Biochemist: A cysteine, the hallmark of CHAP domains, lies at this site on a CHAP domain-containing protein from Spirosoma. What helps a minibinder fit there?

Target: MAVGKVVATWAAGKVGHRVGDGQCWTFAENALKNANAKTSNDIMGADGVNSDADYVWGTPVSLANLMPGDIVQFNYYTVHVDAADGSSWEETRGEPRHTAIVASVGANGKVVVYEQNATPGGAVKKTTLYFTNTDSITVGGNWWFYRPIPK

Starting binder: MTRRDIIERARDMLPGVDPNKESENKTRSRTELRDGTVIELSSNGLPTLSRDPGRIDDLEEVRRIVEELLAEQ

Structure prediction before any mutation:
């Protein structure tokens, strides 16, 4: 089974549960350990992981090539969505760092992720996010996509 | 995106039972409904719900009101 499929399948099985200490980093690190893929600790070393740097989770990939089981790293990501009825919502991720696992990739920059600690104390949940501006969606900040590397 | 979808998203942004106060991910959210109801989560993890008149800053009461709004959809 391809590493990304193993990562995504494991992450889906954690929805509604807390993984380890509940931090977003822990969720991604454990997903990679379960898949026998290089972890952020393997790639960056302990000093890198313990620094203020955003985590590196594998080989950089573009939104166009994004696949289930890839990992998103966020730094001050923002999204604002206007609804047709005049309602709106906006959210942040990564003040200063957040990590999520790709569940599925839709059209027009729509990406469904698995994430924990998206809110304080939040268990693993499935969340729709956006990475491309549309007429009703505005995104900003920084993010990076990574493909897990098999060991 | 429906009114129900927006309210569900606001509910999903409310903190869990045992919030992790020392987190590298500080999240903010704001949902503004057509009727002027505003549901927010501050970077300190403090949820509020505002509607005329009044402001509610108790997590369990905010959660209860959000669930009532969902039940009305």
């Amino acid at each position: 089974m391809a590493v990304g499929k193993v990562v995504a399948t494991w992450a889906a099985g954690k929805v509604g549960h807390r993984v380890g200490d509940g931090q977003c980093w822990t969720f991604a690190e454990n997903a990679l350990k379960n898949a026998n893929a290089k972890t952020s600790n393997d790639i960056m070393g302990a000093d890198g992981v313990n620094s203020d740097a955003d985590y590196v989770w594998g080989t950089p990939v573009s939104l166009a090539n994004l696949m289930p089981g890839d990992i998103v790293q966020f730094n001050y990501y923002t999204v604002h969505v206007d609804a047709a009825d005049g309602s709106s919502w906006e959210e942040t991720r990564g003040e200063p760092r957040h990590t999520a696992i790709v569940a599925s990739v839709g059209a027009n920059g729509k990406v469904v992720v698995y994430e924990q600690n998206a809110t304080p104390g939040g268990a693993v949940k499935k969340t729709t996010l956006y990475f491309t501006n549309t007429d009703s969606i505005t995104v900003g900040g920084n993010w990076w996509f990574y493909r897990p590397i098999p060991k | 995106m429906t009114r129900r979808d927006i309210i569900e998203r606001a509910r999903d942004m409310l903190p869990g039972v045992d919030p992790n106060k020392e987190s590298e991910n500080k999240t903010r959210s704001r949902t503004e409904l057509r009727d002027g109801t505003v549901i927010e989560l501050s970077s300190n993890g403090l949820p509020t719900l505002s509607r005329d008149p009044g402001r509610i800053d108790d997590l369990e009461e905010v959660r209860r009101i959000v669930e009532e709004l969902l039940a009305e959809q």

Structural biologist: The binder pairs a strand with the target's S88 to T92, sets a helix against target W89 and extends a loop toward that cysteine, C24. Every structure and effect on binding here is a computer prediction, not a measurement.

Biochemist: Take K26R/S42D in the binder. K26 packs against target E95 and pairs with its backbone, while S42 has no lasting contact.

Structural biologist: This variant is predicted to bind better and becomes the parent, the design to beat. R26 repeats lysine's contacts and D42 adds none, so the contacts leave the gain unexplained.

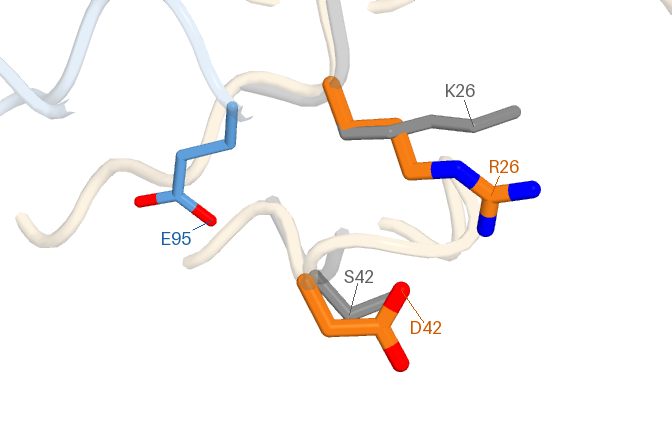
K26R/S42D with target E95; old side chains are gray, new ones orange and target residues blue. Here and below, any dashes link polar atoms that lie close in one sampled model; the text follows the consensus of the predictions, so the two can differ.

Biochemist: And T27S/Q73E? T27 hydrogen-bonds to the backbone of target A118; Q73 has no steady partner.

Structural biologist: Predicted binding is about the same, so the parent stays. S27 keeps that bond and adds one to target T92's backbone, without evident benefit.

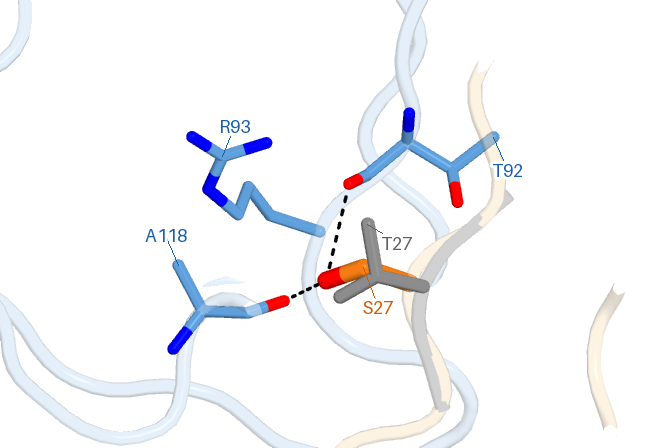
T27S with target T92, R93 and A118.

Biochemist: What about M13H/S29Y? Both original residues rest on target E91, and M13 also on T119.

Structural biologist: It is predicted to bind far worse. Both rings keep the packing, and H13 hydrogen-bonds to target E91, but binder T31 leaves target W89. Two neighboring rings may be hard to accommodate.

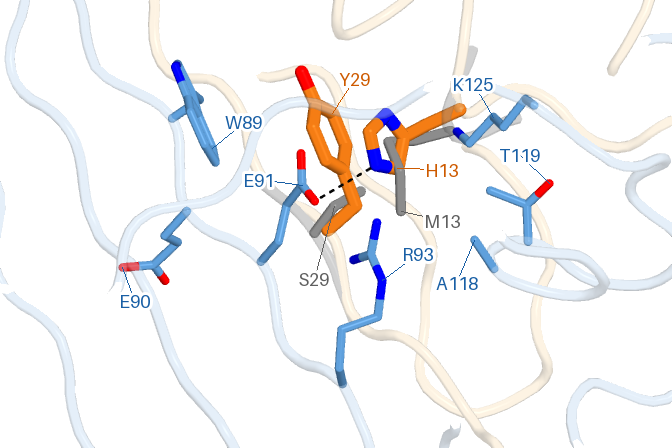
M13H/S29Y near target W89, E91 and T119.

Biochemist: In I6V/G45E, I6 lies against target W89 and G45 grazes target P120.

Structural biologist: The prediction is worse binding. V6 touches target S87 and W89, E45 finds no partner, and binder E24 loses contacts with target C24, Y55 and R97. Either mutation might shift the binder's seating.

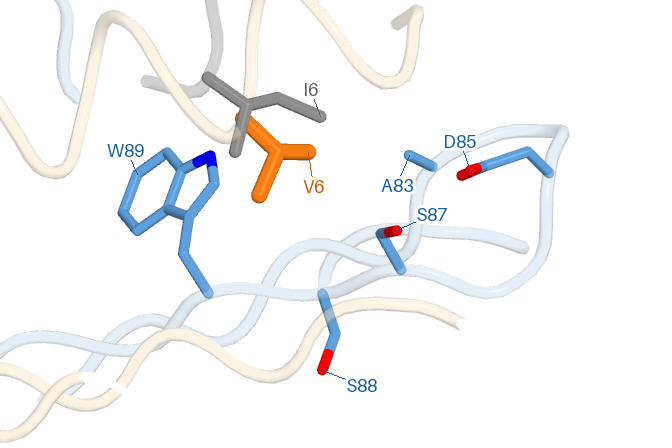
I6V with target S87 and W89.

Biochemist: R28K/L33I? R28 packs and backbone-pairs with target T92 and forms a salt bridge to E95. L33 brushes target S87.

Structural biologist: It is predicted to bind far worse, with no reliable placement on the target. Lysine keeps the charge, so arginine's reach and flat tip may matter, though I33 could be responsible.

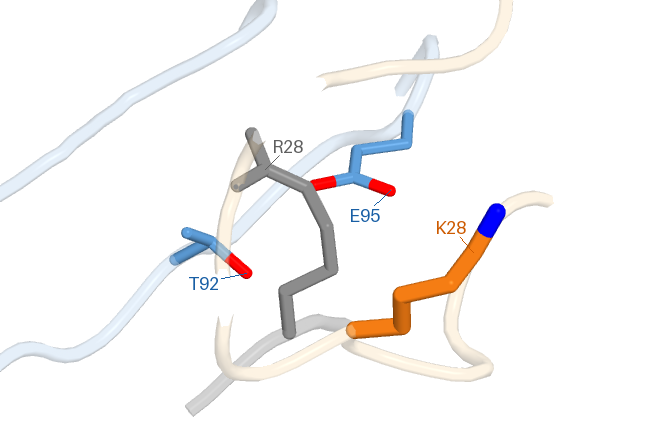
R28K with target T92 and E95.

Biochemist: M13Y/R28T changes that arginine along with the methionine on target E91 and T119.

Structural biologist: Binding is predicted to be far worse. Y13 hydrogen-bonds to target E91 and R93. T28 preserves the strand pairing but loses the salt bridge to target E95, a plausible cost.

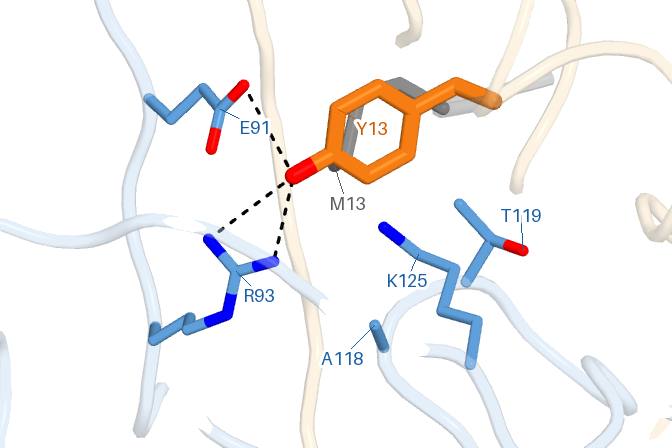
M13Y with target E91, R93 and T119.

Biochemist: And M13L/N25D? Besides M13, it replaces N25, which hydrogen-bonds to target H98 and the backbones of G94 and N117.

Structural biologist: This is predicted to bind far worse. L13 loses target T119, and D25 loses the bonds to target H98 and N117. Aspartate lacks asparagine's hydrogen-donating amide and brings negative charge near target E95, which may hurt.

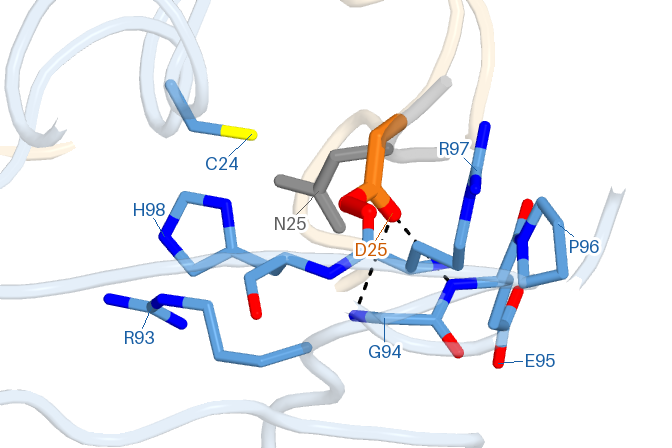
N25D with target G94, E95, R97 and H98.

Biochemist: In R3M/E24S, R3 skims target D85. E24 packs against target C24, hydrogen-bonds to Y55 and forms a salt bridge with R97.

Structural biologist: The variant is predicted to bind far worse. M3 stays peripheral and S24 merely grazes target Q23. Both mutations remove a charge near an opposite one, so either could contribute.

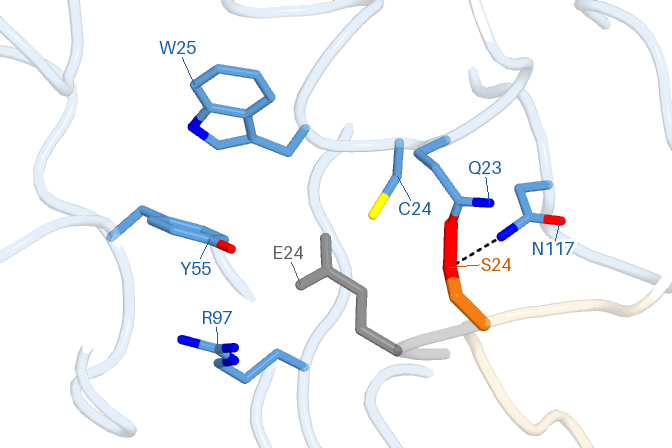
E24S with target Q23, C24, Y55 and R97.

Biochemist: N25E/E32V? N25 makes those loop hydrogen bonds, and E32 pairs with the backbone of target S88.

Structural biologist: It is predicted to bind worse. V32 keeps the pairing. E25 packs against target C24, R97 and H98 without asparagine's bonds, and binder E24 loses target Y55. The adjacent acids may compete.

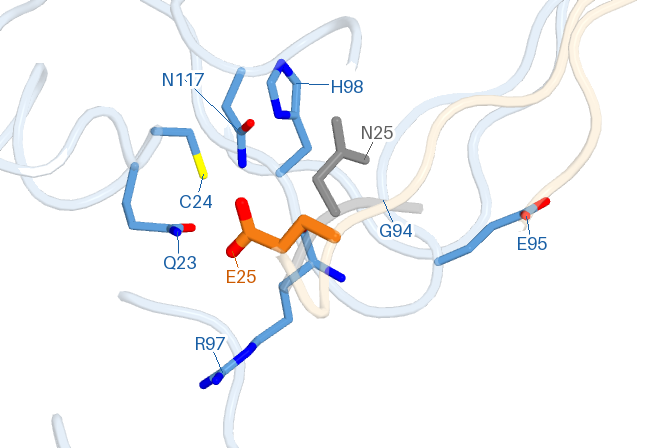
N25E with target C24, R97 and H98.

Biochemist: Consider R9G/S23T. R9 lies on target W89, forms a salt bridge with E91 and bonds to T128's backbone. S23 hydrogen-bonds to target N117.

Structural biologist: Predicted binding is far worse, and no trustworthy pose emerges. Glycine removes that whole side chain and tends to loosen helices, though threonine's extra methyl might also interfere.

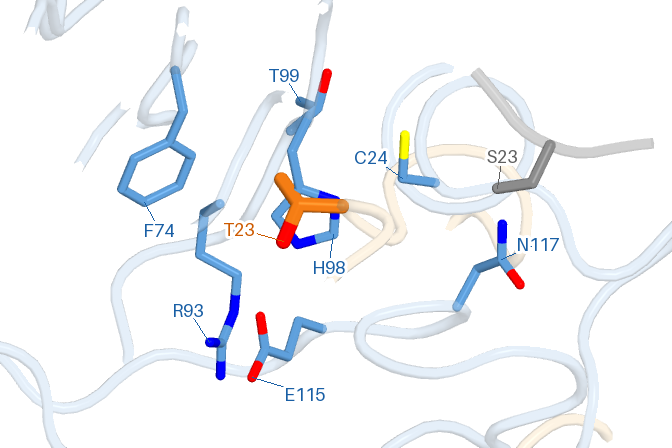
S23T, overlaid on the earlier design's pose, near target H98 and N117.

Biochemist: What of P15E/T27S? P15 lightly touches target T119 and P120, and T27 bonds to target A118's backbone.

Structural biologist: It is predicted to bind better and becomes the parent. S27 again adds target T92. E15 makes little contact, but binder M13 gains a backbone bond to target T119, V17 packs there, and D18 replaces G16 in bonding to target P120. Since T27S brought no gain alongside Q73E, removing proline may help by letting the loop resettle.

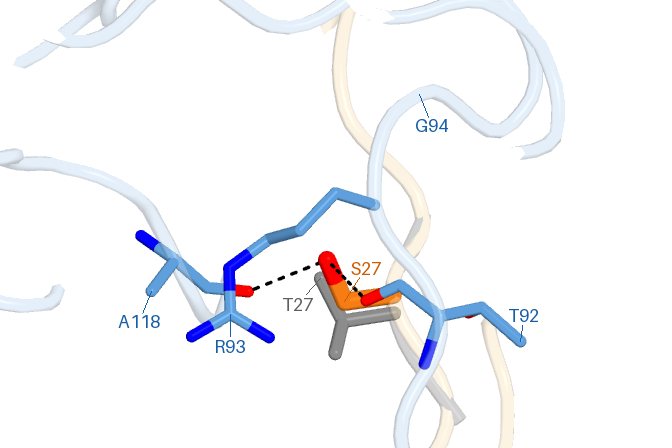
T27S with target T92, G94 and A118.

Biochemist: E24D/I56T shortens the acid touching target Q23, C24, Y55 and R97. I56 has no regular contact.

Structural biologist: It is predicted to bind about equally, and the parent stays. D24 retains only a backbone bond to target Q23. Glutamate's specific contacts thus seem dispensable, although negative charge here may still help.

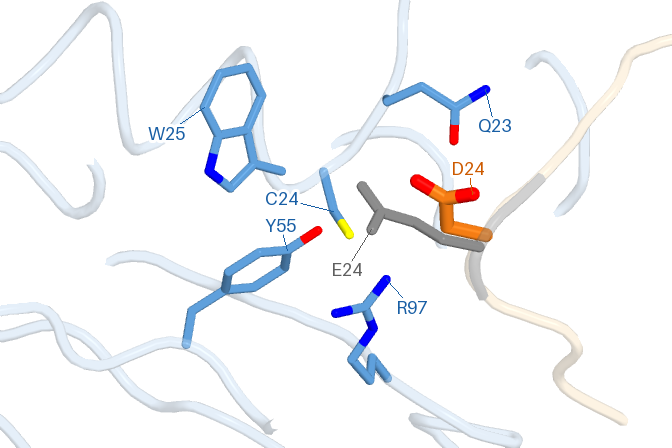
E24D with target Q23, Y55 and R97.

Biochemist: And R9W/G16P? R9 engages target W89, E91 and T128; G16 skirts target P120 to G122.

Structural biologist: Far worse binding is predicted. W9 packs against target V81, W89 and Y130 but forfeits the salt bridge, and binder M13 loses target T119. P16 has no steady contact and may stiffen the loop unfavorably.

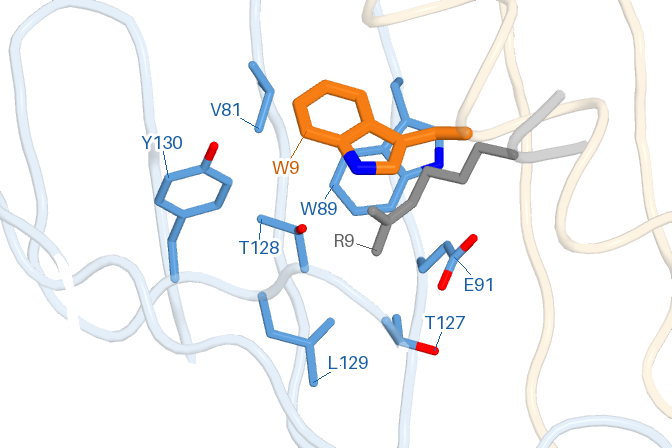
R9W with target V81, W89, E91 and Y130.

Biochemist: K21E/R55E reverses two charges. Binder K21 bonds to target D21's backbone and rests on P120 and G121; R55 has no stable partner.

Structural biologist: It is predicted to bind far worse, with no dependable pose. Added negative charge may suit this acid-rich site poorly, but the two effects cannot be separated.

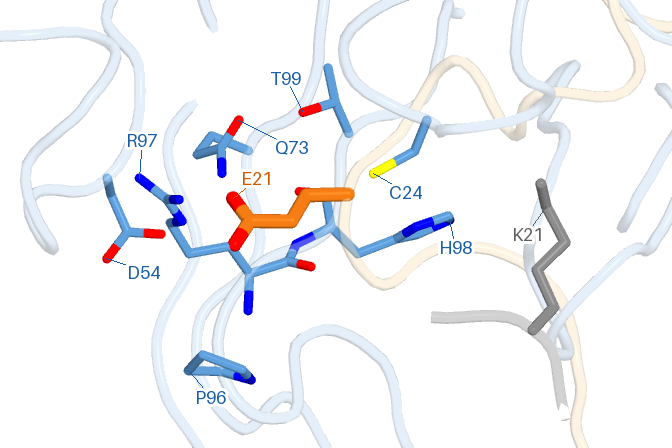
K21E, overlaid on the earlier design's pose, with target D54, R97 and H98.

Biochemist: In E22Y/R34Y, E22 bonds through its backbone to target Q23, as R34 does to target S87 while packing against D85.

Structural biologist: This one is predicted to bind worse. Y34 keeps those contacts without the positive charge. Y22 loses its bond, and binder E24 loses bonds to target Q23, Y55 and R97, suggesting a disturbed loop.

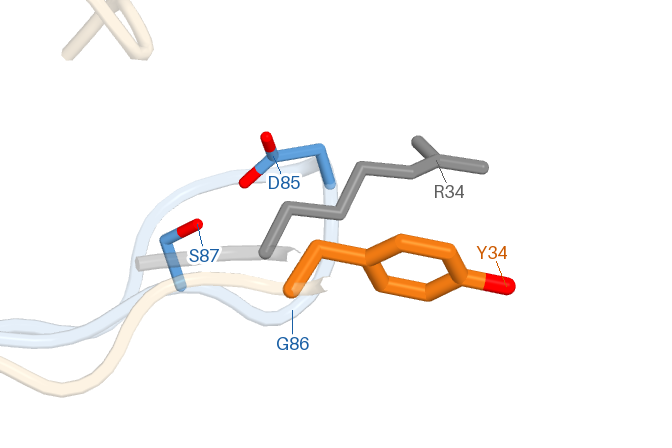
R34Y with target D85, G86 and S87.

Biochemist: E24P/N25H replaces both the acid beside target R97 and the asparagine bonded to target G94, H98, N117 and A118.

Structural biologist: It is predicted to bind worse. Both new residues only brush target N117, and binder R26 loses target E95. The loop appears displaced, perhaps because proline restricts its backbone.

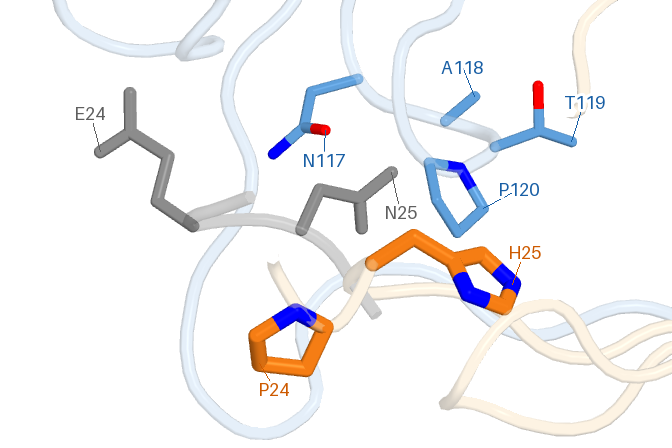
E24P/N25H near target N117 and P120, with the old binder overlaid on the new pose.

Biochemist: S23D/L33S? S23 bonds to target N117 and lies against P120, while L33 hardly meets target S87.

Structural biologist: The prediction is far worse binding. D23 keeps serine's contacts and adds a bond to target Q23, so contacts do not explain it. A third consecutive acid could be costly, or losing leucine could weaken the binder's fold.

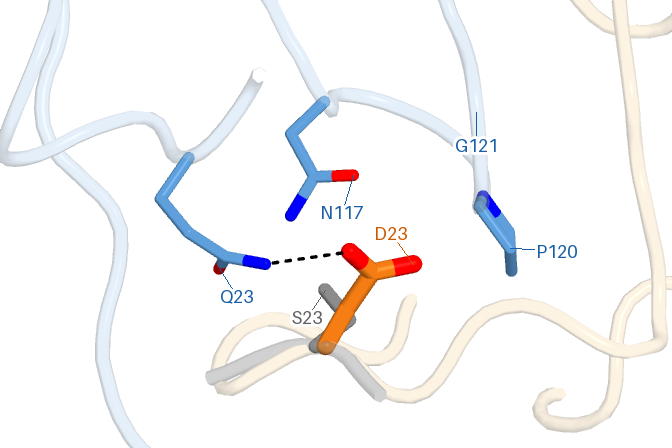
S23D with target Q23, N117 and P120.

Biochemist: In D12L/R28Q, D12 just reaches target K125, and R28 holds target T92 and E95.

Structural biologist: It is predicted to bind far worse, without a credible pose. Glutamine cannot form the salt bridge, consistent with a need for arginine, though D12L also removes a charge.

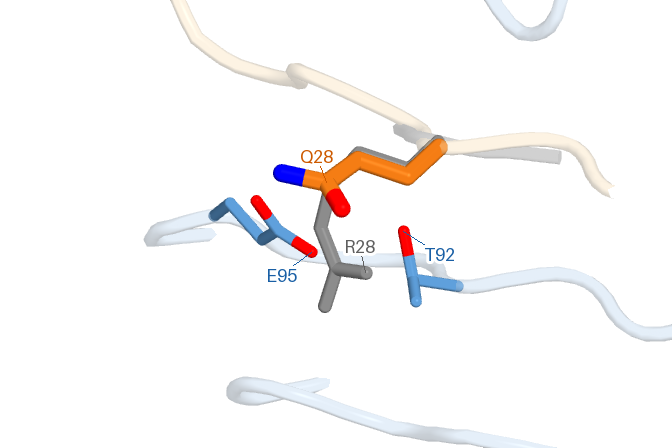
R28Q with target T92 and E95.

Biochemist: And M13N/N25W? M13 sits on target E91 and T119, and N25 has its hydrogen-bond network.

Structural biologist: Predicted binding is roughly unchanged, so the parent stays. N13 hydrogen-bonds to target E91 and K125, while W25 packs against target C24, P96 and R97. These contacts may offset the lost ones.

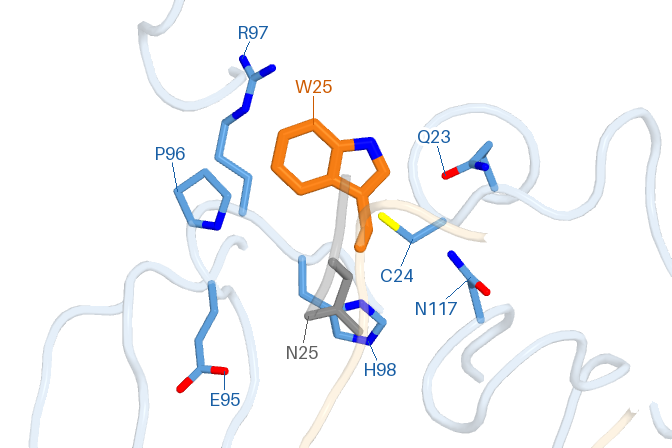
N25W with target C24, P96 and R97.

Biochemist: Which design comes out best?

Structural biologist: The one carrying P15E/K26R/T27S/S42D. It is predicted to bind better than the start, with a confidently modelled interface.

Final binder: MTRRDIIERARDMLEGVDPNKESENRSRSRTELRDGTVIELDSNGLPTLSRDPGRIDDLEEVRRIVEELLAEQ

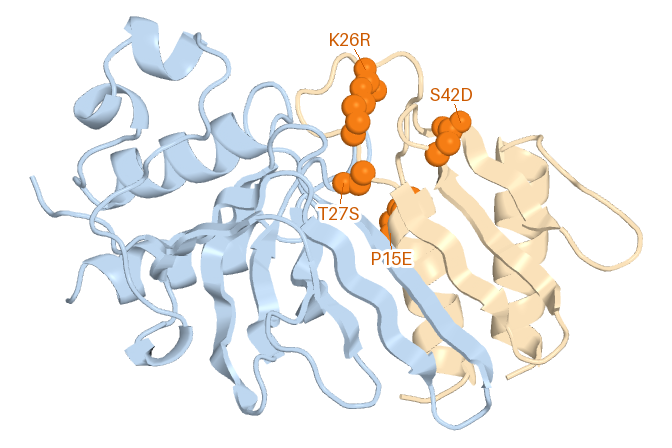
The final complex, target pale blue and binder pale orange, with changed side chains as orange spheres.

Biochemist: So what does this target want?

Structural biologist: The predictions favor backbone pairing from binder positions 28, 30 and 32 to target T92, E90 and S88. They favor arginines facing target acids, R9 at E91 and R28 at E95, with binder I6 against target W89 and M13 against target T119. Mutations came in pairs, so individual preferences remain inferences.

In the binder's loop, they favor no proline at 15 or 16, lysine at 21, serine at 23, either acid at 24 and a small hydroxyl side chain at 27. Asparagine suits 25, though tryptophan is tolerated together with N13. They argue against acids at 21, 23 or 25, rings at 13, and replacing R9 or R28, even where the replacement makes new contacts.